The target is the UPF0225 protein CWE24_11280.

Target sequence: MNKPVSKKCPCGGGKYAKCCEPFHTGTKLPRTPEELMRSRYSAYARGLTEYVRSSWHPSTLPEGLTLEDNPEWLQLQIIATGSHGNRGYVHFKAYFQVDDDIGVMEEQSHFVREQGRWYYLEGEVVDA

Starting nanobody, numbered sequentially along the chain: EVQLVESGGGLVQAGGSLRLSCVASGIIRLGDRLAWYRQPPGNERDWVATIHAFEKSYADSVKGRFTVSRDNAKNTLYLQMNSLEPEDTATYYCWDDRNKIWGQGTLVTVSS

Folding the sequences together gives this model.
């Protein structure tokens, strides 16, 4: 049986039903790199692997992608965003549970828009 | 400079299992993209699996049978190989994409 799902959106944008759920159900499409990145973070946090795959640009989607070691994601912190035409970026920190400690993943993600839809292209994870 | 050393190869019968290790002399970080490749006798080096952050990817030929993992505290990358088949026979190499370095390889021979 699946665990009850929290009403809060993992990305910190309020209630899930009014934040990332419309993106995950396909009712809406992300309009900016930040919206896409938040929806992808929420998808990771909720184990929505197909959303992670479908929102990934085909040219860079890893073959046979799995999230079998996906951690418990705790908090998302947006540091900076930007876009120019059909390209954009989001710089963020994502906090996750590691045993009794909290880990952090810092990434600058790059995005492209094609045929009116934003896709995750690639990212550079910056460790501490 | 980071160096990579593979171990755990050997002779195993079809259907068997082996666990390969790749120990790095430097620090392996969550953001490092690390991979396993293999080179069958007389053939080119083929991609097997990649791990980056919490994302894993596998070649179709090994998906479901092989598992890539790492232990950052030990600076070690692993490849658990189950249900081995003769076509898995190859020298297995680990690859560090950031530093562009290969290990020396470890031979796996799967007999029928």
């Amino acid at each position: 049986m699946n665990k009850p799902v929290s009403k809060k959106c993992p990305c910190g944008g309020g209630k899930y039903a009014k934040c990332c759920e419309p993106f995950h159900t396909g009712t809406k499409l992300p309009r900016t790199p930040e919206e896409l990145m938040r929806s992808r973070y929420s998808a990771y946090a909720r184990g929505l692997t197909e959303y992670v795959r479908s929102s990934w640009h085909p040219s860079t989607l890893p073959e046979g992608l799995t999230l079998e070691d996906n951690p418990e994601w705790l908090q998302l912190q947006i540091i900076a965003t930007g876009s120019h035409g059909n390209r954009g970026y989001v710089h963020f920190k994502a906090y996750f549970q590691v045993d009794d400690d909290i880990g952090v993943m810092e990434e600058q993600s790059h995005f492209v828009r094609e045929q009116g839809r934003w896709y995750y292209l690639e990212g550079e994870v910056v460790d501490a | 400079e980071v160096q990579l050393v593979e171990s755990g190869g050997g002779l195993v019968q079809a259907g068997g299992s082996l666990r390969l290790s790749c120990v790095a002399s430097g620090i392996i970080r969550l953001g490092d993209r690390l991979a396993w490749y293999r080179q069958p006798p007389g053939n080119e080096r083929d991609w097997v699996a990649t791990i980056h952050a919490f994302e894993k990817s596998y070649a179709d030929s090994v998906k479901g049978r092989f598992t890539v993992s790492r232990d950052n505290a030990k600076n070690t990358l692993y490849l658990q190989m189950n249900s081995l088949e003769p076509e898995d026979t190859a020298t297995y190499y680990c690859w560090d994409d950031r530093n562009k370095i290969w290990g020396q390889g470890t031979l796996v021979t799967v007999s029928s």

All structures and binding effects here are computed estimates, and none has been tested by experiment.

## Variant 1: positions 30, 55 and 58

The binder receives glutamine in place of Leu30 (CDR1), tyrosine in place of Glu55 and isoleucine in place of Tyr58 (both CDR2). On the target, Leu30 touches Phe96 and Met105, Glu55 hydrogen-bonds to Tyr44 beside Trp56 and Leu65, and Tyr58 bonds to Glu68 and the Glu63 backbone.

The variant is predicted to bind better and becomes the template. Tyr55 lies against target Trp56, Pro62 and Leu65, a nonpolar patch that probably suits a ring better than a carboxylate. Gln30 keeps only Phe96, and Ile58 pairs with the Glu63 and Gly64 backbone. Binder Phe54 also shifts toward target Tyr41 and Tyr44. No edit can be credited alone.

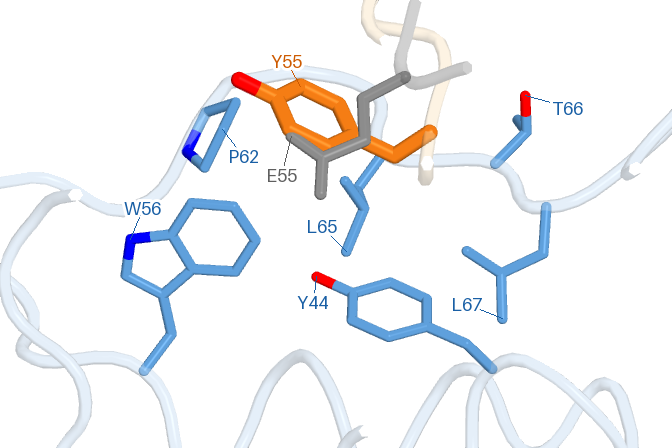
Tyrosine in place of Glu55 near target Tyr44, Trp56, Pro62 and Leu65, with the old side chain gray, the new one orange and target residues blue. Each close-up shows one of several predicted models, with close polar atoms joined by dashes; the text goes by what most predictions agree on, which may be fewer bonds.

## Variant 2: positions 53, 54 and 57

Three CDR2 edits put tryptophan in place of Ala53, leucine in place of Phe54 and tyrosine in place of Ser57. Ala53 touches target Trp73, Phe54 sits among Tyr41, Tyr44, Trp73, Phe92 and Met105, and Ser57 hydrogen-bonds to the Glu63 backbone.

Predicted binding is far worse, and the edits are dropped. The model cannot place this variant reliably, so crowding by the two new rings is only a guess.

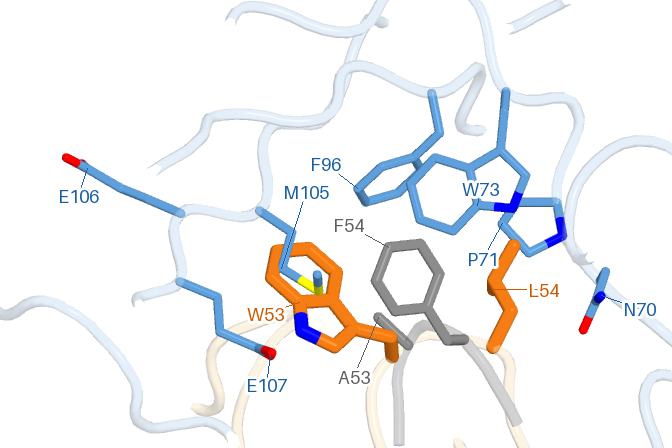
Leucine in place of Phe54 and tryptophan in place of Ala53, overlaid on the template's pose near target Trp73, Phe96 and Met105.

## Variant 3: positions 30 and 56

This variant has tryptophan in place of Gln30, which touches target Phe96, and glutamine in place of Lys56, which pairs with the Thr66 backbone and forms a salt bridge with Asp69.

Predicted affinity is essentially unchanged, so the template stays. Trp30 adds target Pro71, while Gln56 keeps the backbone pairing and hydrogen-bonds to the main chain of Glu68 and Asp69. These contacts may offset the lost salt bridge.

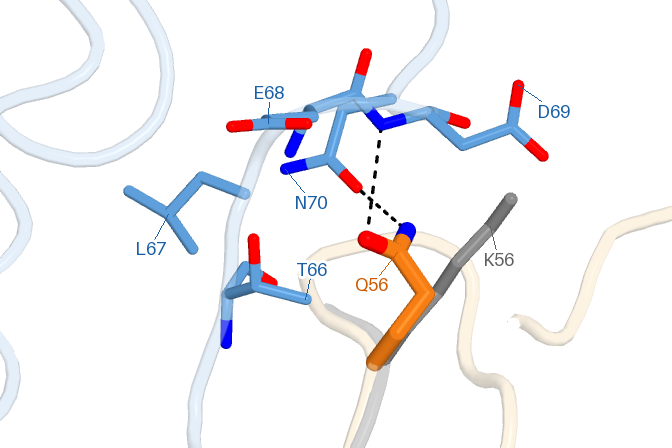
Glutamine in place of Lys56 beside target Thr66, Glu68 and Asp69.

## Variant 4: positions 54 and 56

The edits are leucine in place of Phe54, in the target's aromatic pocket, and arginine in place of Lys56, the partner of target Asp69.

The modelled interaction gets weaker, and neither is kept. Leu54 no longer reaches target Tyr41 or Phe92, and Arg56 touches Asp69 without a salt bridge. An underfilled pocket and a lost ion pair could both contribute.

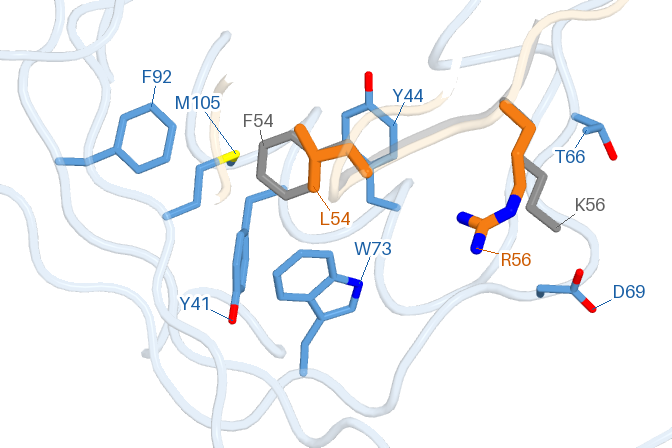
Leucine in place of Phe54 and arginine in place of Lys56, with target Tyr41, Tyr44, Asp69, Trp73 and Phe92.

## Variant 5: positions 53 and 59

Here the binder carries isoleucine in place of Ala53, which touches only target Trp73, and lysine in place of Ala59, which grazes Glu63.

This variant is predicted to bind more tightly and is the new template. Ile53 spans target Pro71, Trp73, Phe96 and Met105, although binder His52 loosens its contact with Met105. Lys59 remains peripheral, so fuller burial of this hydrophobic surface is the likelier explanation.

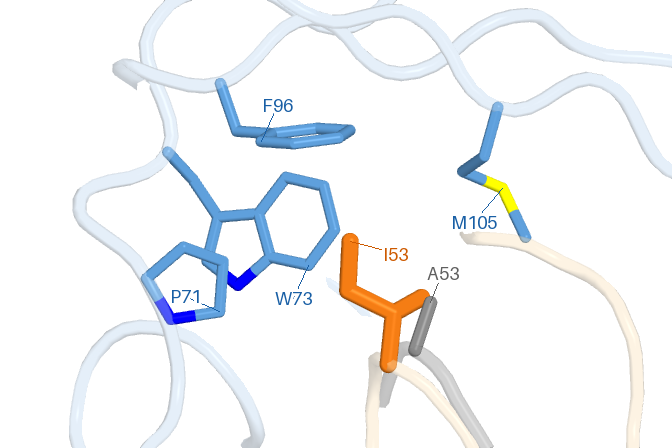
Isoleucine in place of Ala53 with target Pro71, Trp73, Phe96 and Met105.

## Variant 6: positions 29 and 55

Tryptophan in place of Arg29, which skims the target's C-terminus, accompanies glutamate in place of Tyr55, which rests on target Trp56, Pro62 and Leu65.

The result is a large predicted loss, and the template stands. Trp29 finds no stable partner. Glu55 regains its hydrogen bond to target Tyr44 but gives up Pro62, and binder residues 57 and 58 each lose a bond to the target backbone. A charge in this nonpolar patch probably costs more than the Tyr44 bond returns.

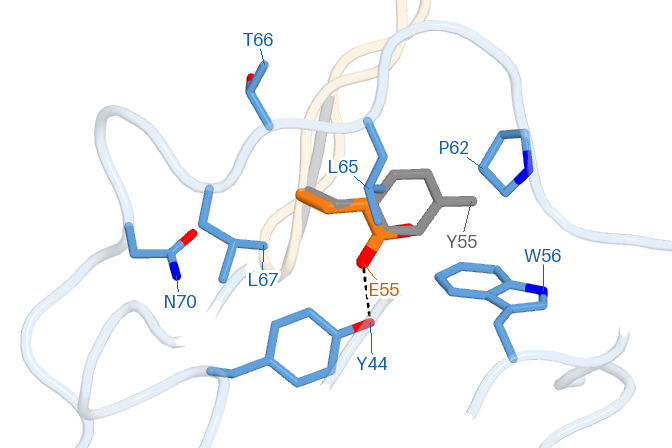
Glutamate in place of Tyr55 near target Tyr44, Trp56, Pro62 and Leu65.

## Variant 7: positions 30 and 54

This pair is methionine in place of Gln30, next to target Phe96, and glycine in place of Phe54, which occupies the aromatic pocket.

The edits are expected to reduce affinity and are discarded. Met30 makes no lasting contact, and Gly54 only brushes the target. Emptying the pocket is the most plausible cause.

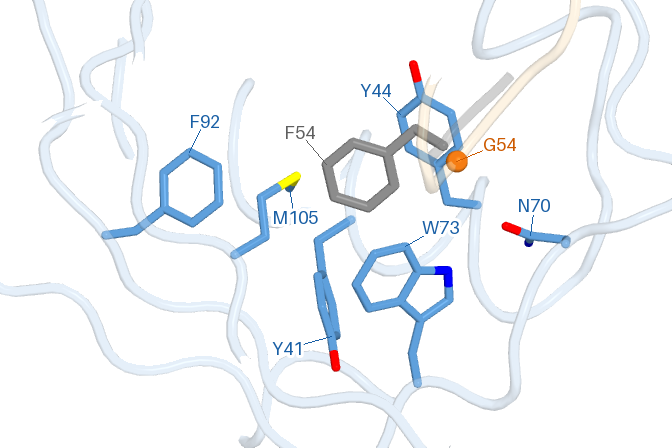
Glycine in place of Phe54 among target Tyr41, Tyr44, Trp73, Phe92 and Met105.

## Variant 8: positions 31, 32 and 57

The binder takes tyrosine in place of Gly31, threonine in place of Asp32 and asparagine in place of Ser57. The two CDR1 residues lie just within reach of target Val125, Gly31 also of Met105, and Ser57 bonds to the Glu63 backbone.

The variant is predicted to bind far more weakly and is set aside. No dependable pose emerges, so contacts offer no explanation. As in variant 2, Ser57 is replaced, which suggests but does not establish a need for its small hydroxyl side chain.

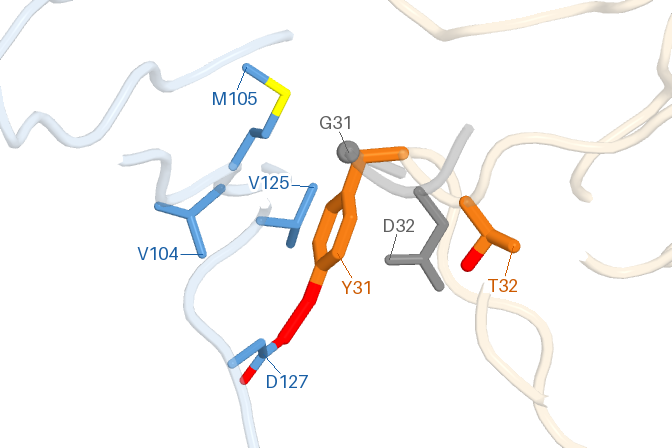
Tyrosine in place of Gly31 and threonine in place of Asp32 near target Met105 and Val125.

## Variant 9: positions 52 and 54

CDR2 receives tryptophan in place of His52, which lightly touches target Met105 and Glu107, and tryptophan in place of Phe54 in the pocket.

The modelled interaction stays about as strong, and the template is retained. Trp52 lies against target Met105 and Glu107. Trp54 keeps the pocket's side-chain contacts, adds Ala94 and hydrogen-bonds to Glu107. The pocket appears to accept a larger ring, but the contacts do not explain why no gain follows.

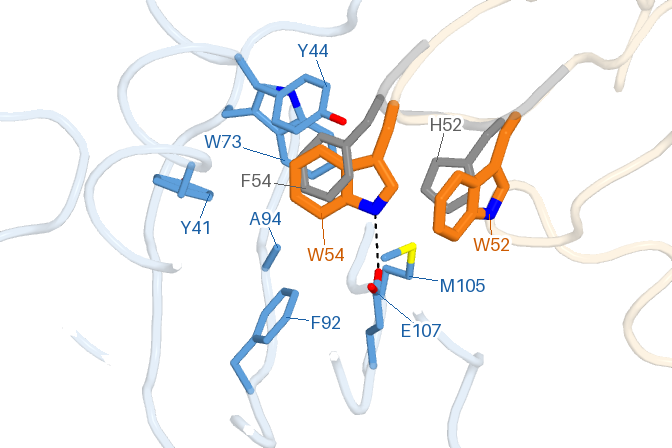
Tryptophan in place of both Phe54 and His52, with target Tyr41, Tyr44, Trp73, Met105 and Glu107.

## Variant 10: positions 53 and 54

The edits are tyrosine in place of Ile53, which covers target Pro71, Trp73, Phe96 and Met105, and isoleucine in place of the pocket residue Phe54.

Affinity is expected to fall sharply, so both are rejected. Tyr53 loses target Pro71, and Ile54, like leucine, misses Tyr41 and Phe92. The ring and the branched side chain apparently cannot trade places.

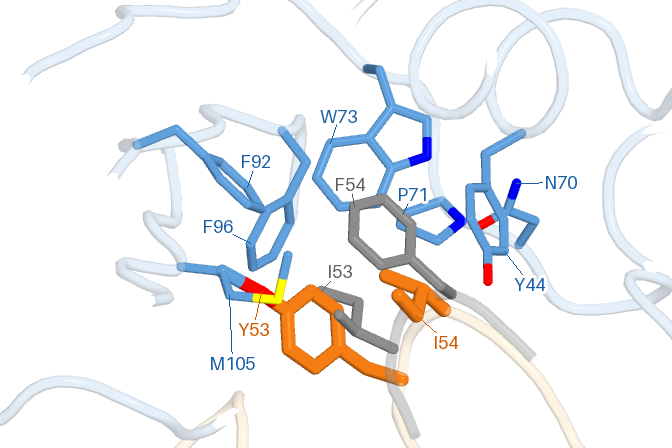
Isoleucine in place of Phe54 and tyrosine in place of Ile53 near target Pro71, Trp73, Phe92 and Phe96.

## Variant 11: positions 56 and 58

Phenylalanine in place of Lys56, salt-bridged to target Asp69, is combined with tyrosine in place of Ile58, which pairs with the Glu63 and Gly64 backbone.

This variant is predicted to bind worse and is not kept. The backbone bonds persist and both rings touch target Thr66, but Phe56 faces Glu68 and Asp69 with neither a charge nor a polar group. That mismatch probably accounts for the loss.

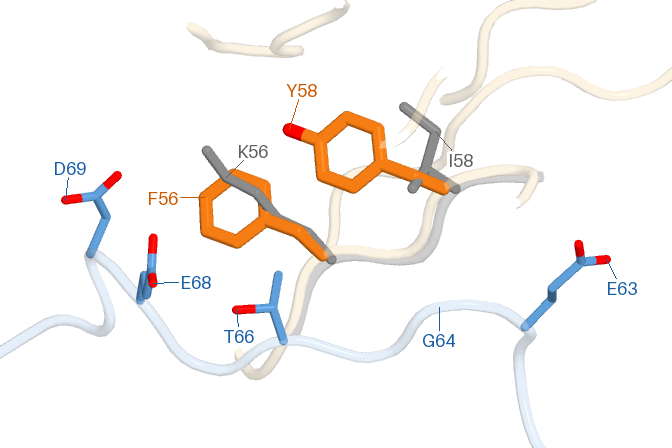
Phenylalanine in place of Lys56 and tyrosine in place of Ile58 along target Glu63, Gly64, Thr66, Glu68 and Asp69.

## Variant 12: positions 31, 55 and 98

The variant has aspartate in place of Gly31, histidine in place of Tyr55 and tyrosine in place of Arg98 (CDR3). On the target, Gly31 grazes Met105 and Val125, Tyr55 covers the Trp56 patch, and Arg98 touches Val125 and forms a salt bridge with Asp127.

A predicted loss leaves the template unchanged. Asp31 meets target Met105, His55 bonds to Tyr44 but loses Pro62, and Tyr98 leaves Val125 and scarcely reaches Asp127. Binder Phe54 also slips from target Tyr41. The smaller, more polar ring at 55 may be partly responsible.

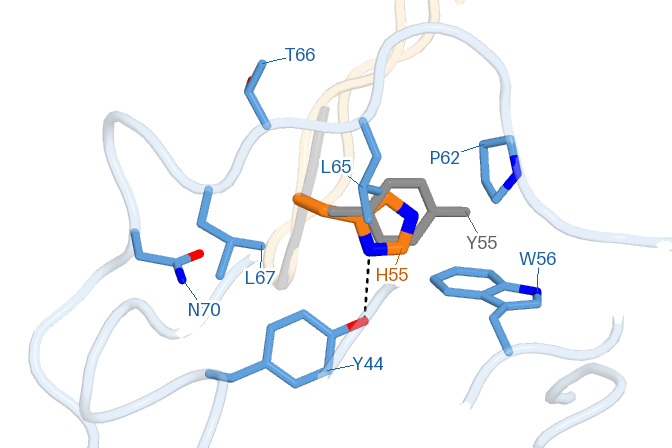
Histidine in place of Tyr55 near target Tyr44, Trp56, Pro62 and Leu65.

## Variant 13: positions 29 and 55

These edits put phenylalanine in place of Arg29, near target Asp127, and arginine in place of Tyr55, on the Trp56 patch.

The modelled interaction gets much weaker, and both are dropped. The binder's placement is too uncertain to read contacts, though the result fits a patch that disfavors either charge.

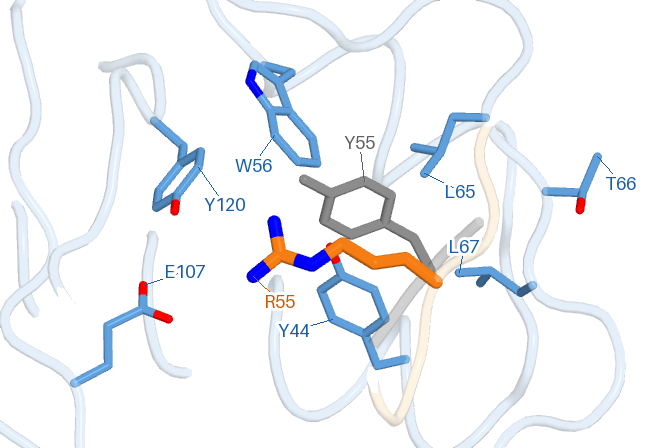
Arginine in place of Tyr55 with target Tyr44, Trp56, Leu65 and Glu107.

## Variant 14: positions 54 and 55

The binder has tyrosine in place of Phe54, in the aromatic pocket, and proline in place of Tyr55, on the adjoining patch.

It is predicted to bind far worse, and the template holds. Tyr54 misses target Tyr41 and Phe92, Pro55 touches Tyr44 but loses Pro62, and binder Ser57 loses its bond to Glu63. The added hydroxyl may fit poorly, or proline may distort the loop.

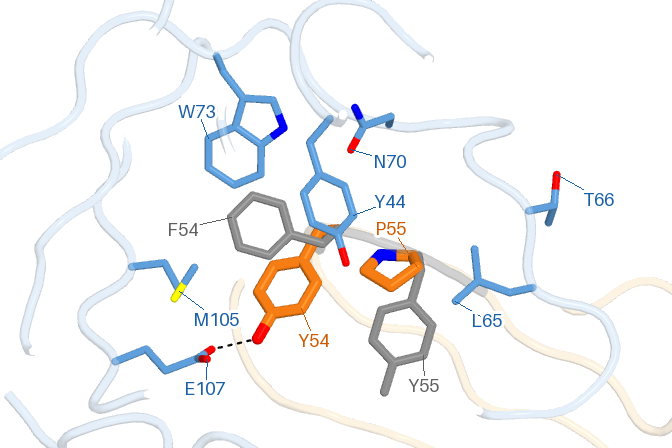
Tyrosine in place of Phe54 and proline in place of Tyr55 near target Tyr44, Leu65, Trp73 and Met105.

## Variant 15: positions 55 and 98

Threonine in place of Tyr55, on the Trp56 patch, comes with lysine in place of Arg98, which contacts target Val125 and Asp127.

The pair is expected to reduce affinity greatly and is discarded. Lys98 preserves the salt bridge but leaves target Val125. Thr55 reaches Tyr44 and Leu65 but neither Trp56 nor Pro62, and neighboring CDR2 contacts loosen. Threonine is probably too short to anchor the loop.

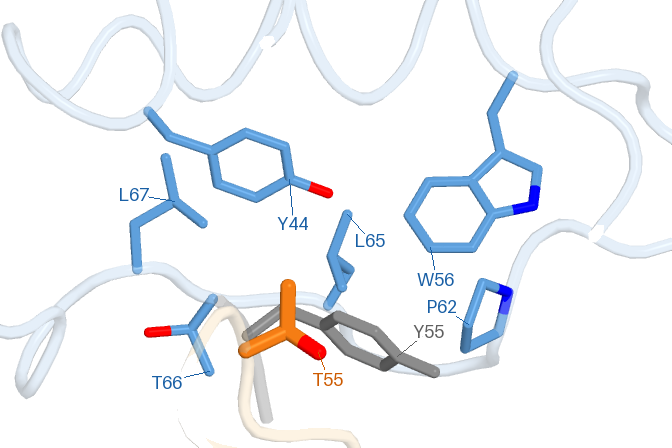
Threonine in place of Tyr55 near target Tyr44, Trp56, Pro62 and Leu65.

## Variant 16: positions 58 and 98

The edits are tyrosine in place of Ile58, paired with the target's Glu63 and Gly64 backbone, and proline in place of Arg98, which contacts Val125 and Asp127.

Together they give a predicted gain and are carried forward. Tyr58 keeps the backbone bonds, and Pro98 stays on target Val125. Binder Arg29 takes over the Asp127 salt bridge and touches Val125, while Lys56 now reaches Glu68 too. Proline may stiffen CDR3, but its effect is not isolated. Tyr58's presence here strengthens the suspicion that Phe56 caused the loss in variant 11.

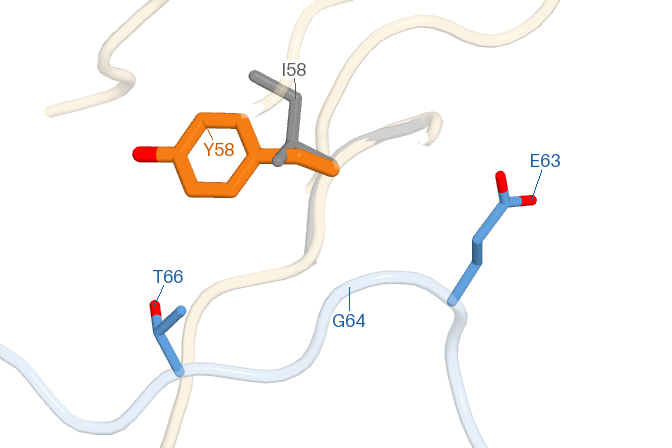
Tyrosine in place of Ile58 beside target Glu63, Gly64 and Thr66.

## Final design and target preferences

Variant 16 is the best overall and is predicted to bind far better than the start, with a confidently modelled interface. It differs from the start by Gln30, Ile53, Tyr55, Lys59 and Pro98.

Final sequence: EVQLVESGGGLVQAGGSLRLSCVASGIIRQGDRLAWYRQPPGNERDWVATIHIFYKSYKDSVKGRFTVSRDNAKNTLYLQMNSLEPEDTATYYCWDDPNKIWGQGTLVTVSS

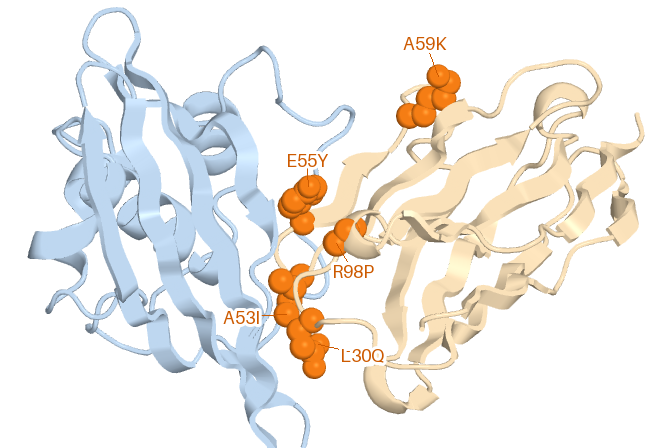
The final complex, with the target pale blue, the binder pale orange and side chains that differ from the start as orange spheres.

The predictions favor an interface carried by CDR2, though the evidence comes entirely from combined edits. Binder position 53 suits a branched hydrophobic side chain over target Pro71, Trp73, Phe96 and Met105. Position 54 suits phenylalanine, or possibly tryptophan, reaching target Tyr41 and Phe92. Position 55 suits tyrosine across target Trp56, Pro62 and Leu65.

Binder residues 56 to 58 hydrogen-bond to the backbone of the target's Glu63 to Thr66 loop, with lysine or perhaps glutamine at 56, serine at 57 and either tyrosine or isoleucine at 58. At the edge, binder Pro98 and Arg29 cover target Val125 and Asp127.

The models disfavor small or aliphatic residues at 54, charged or short ones at 55, a nonpolar ring at 56 and, less certainly, larger residues at 57.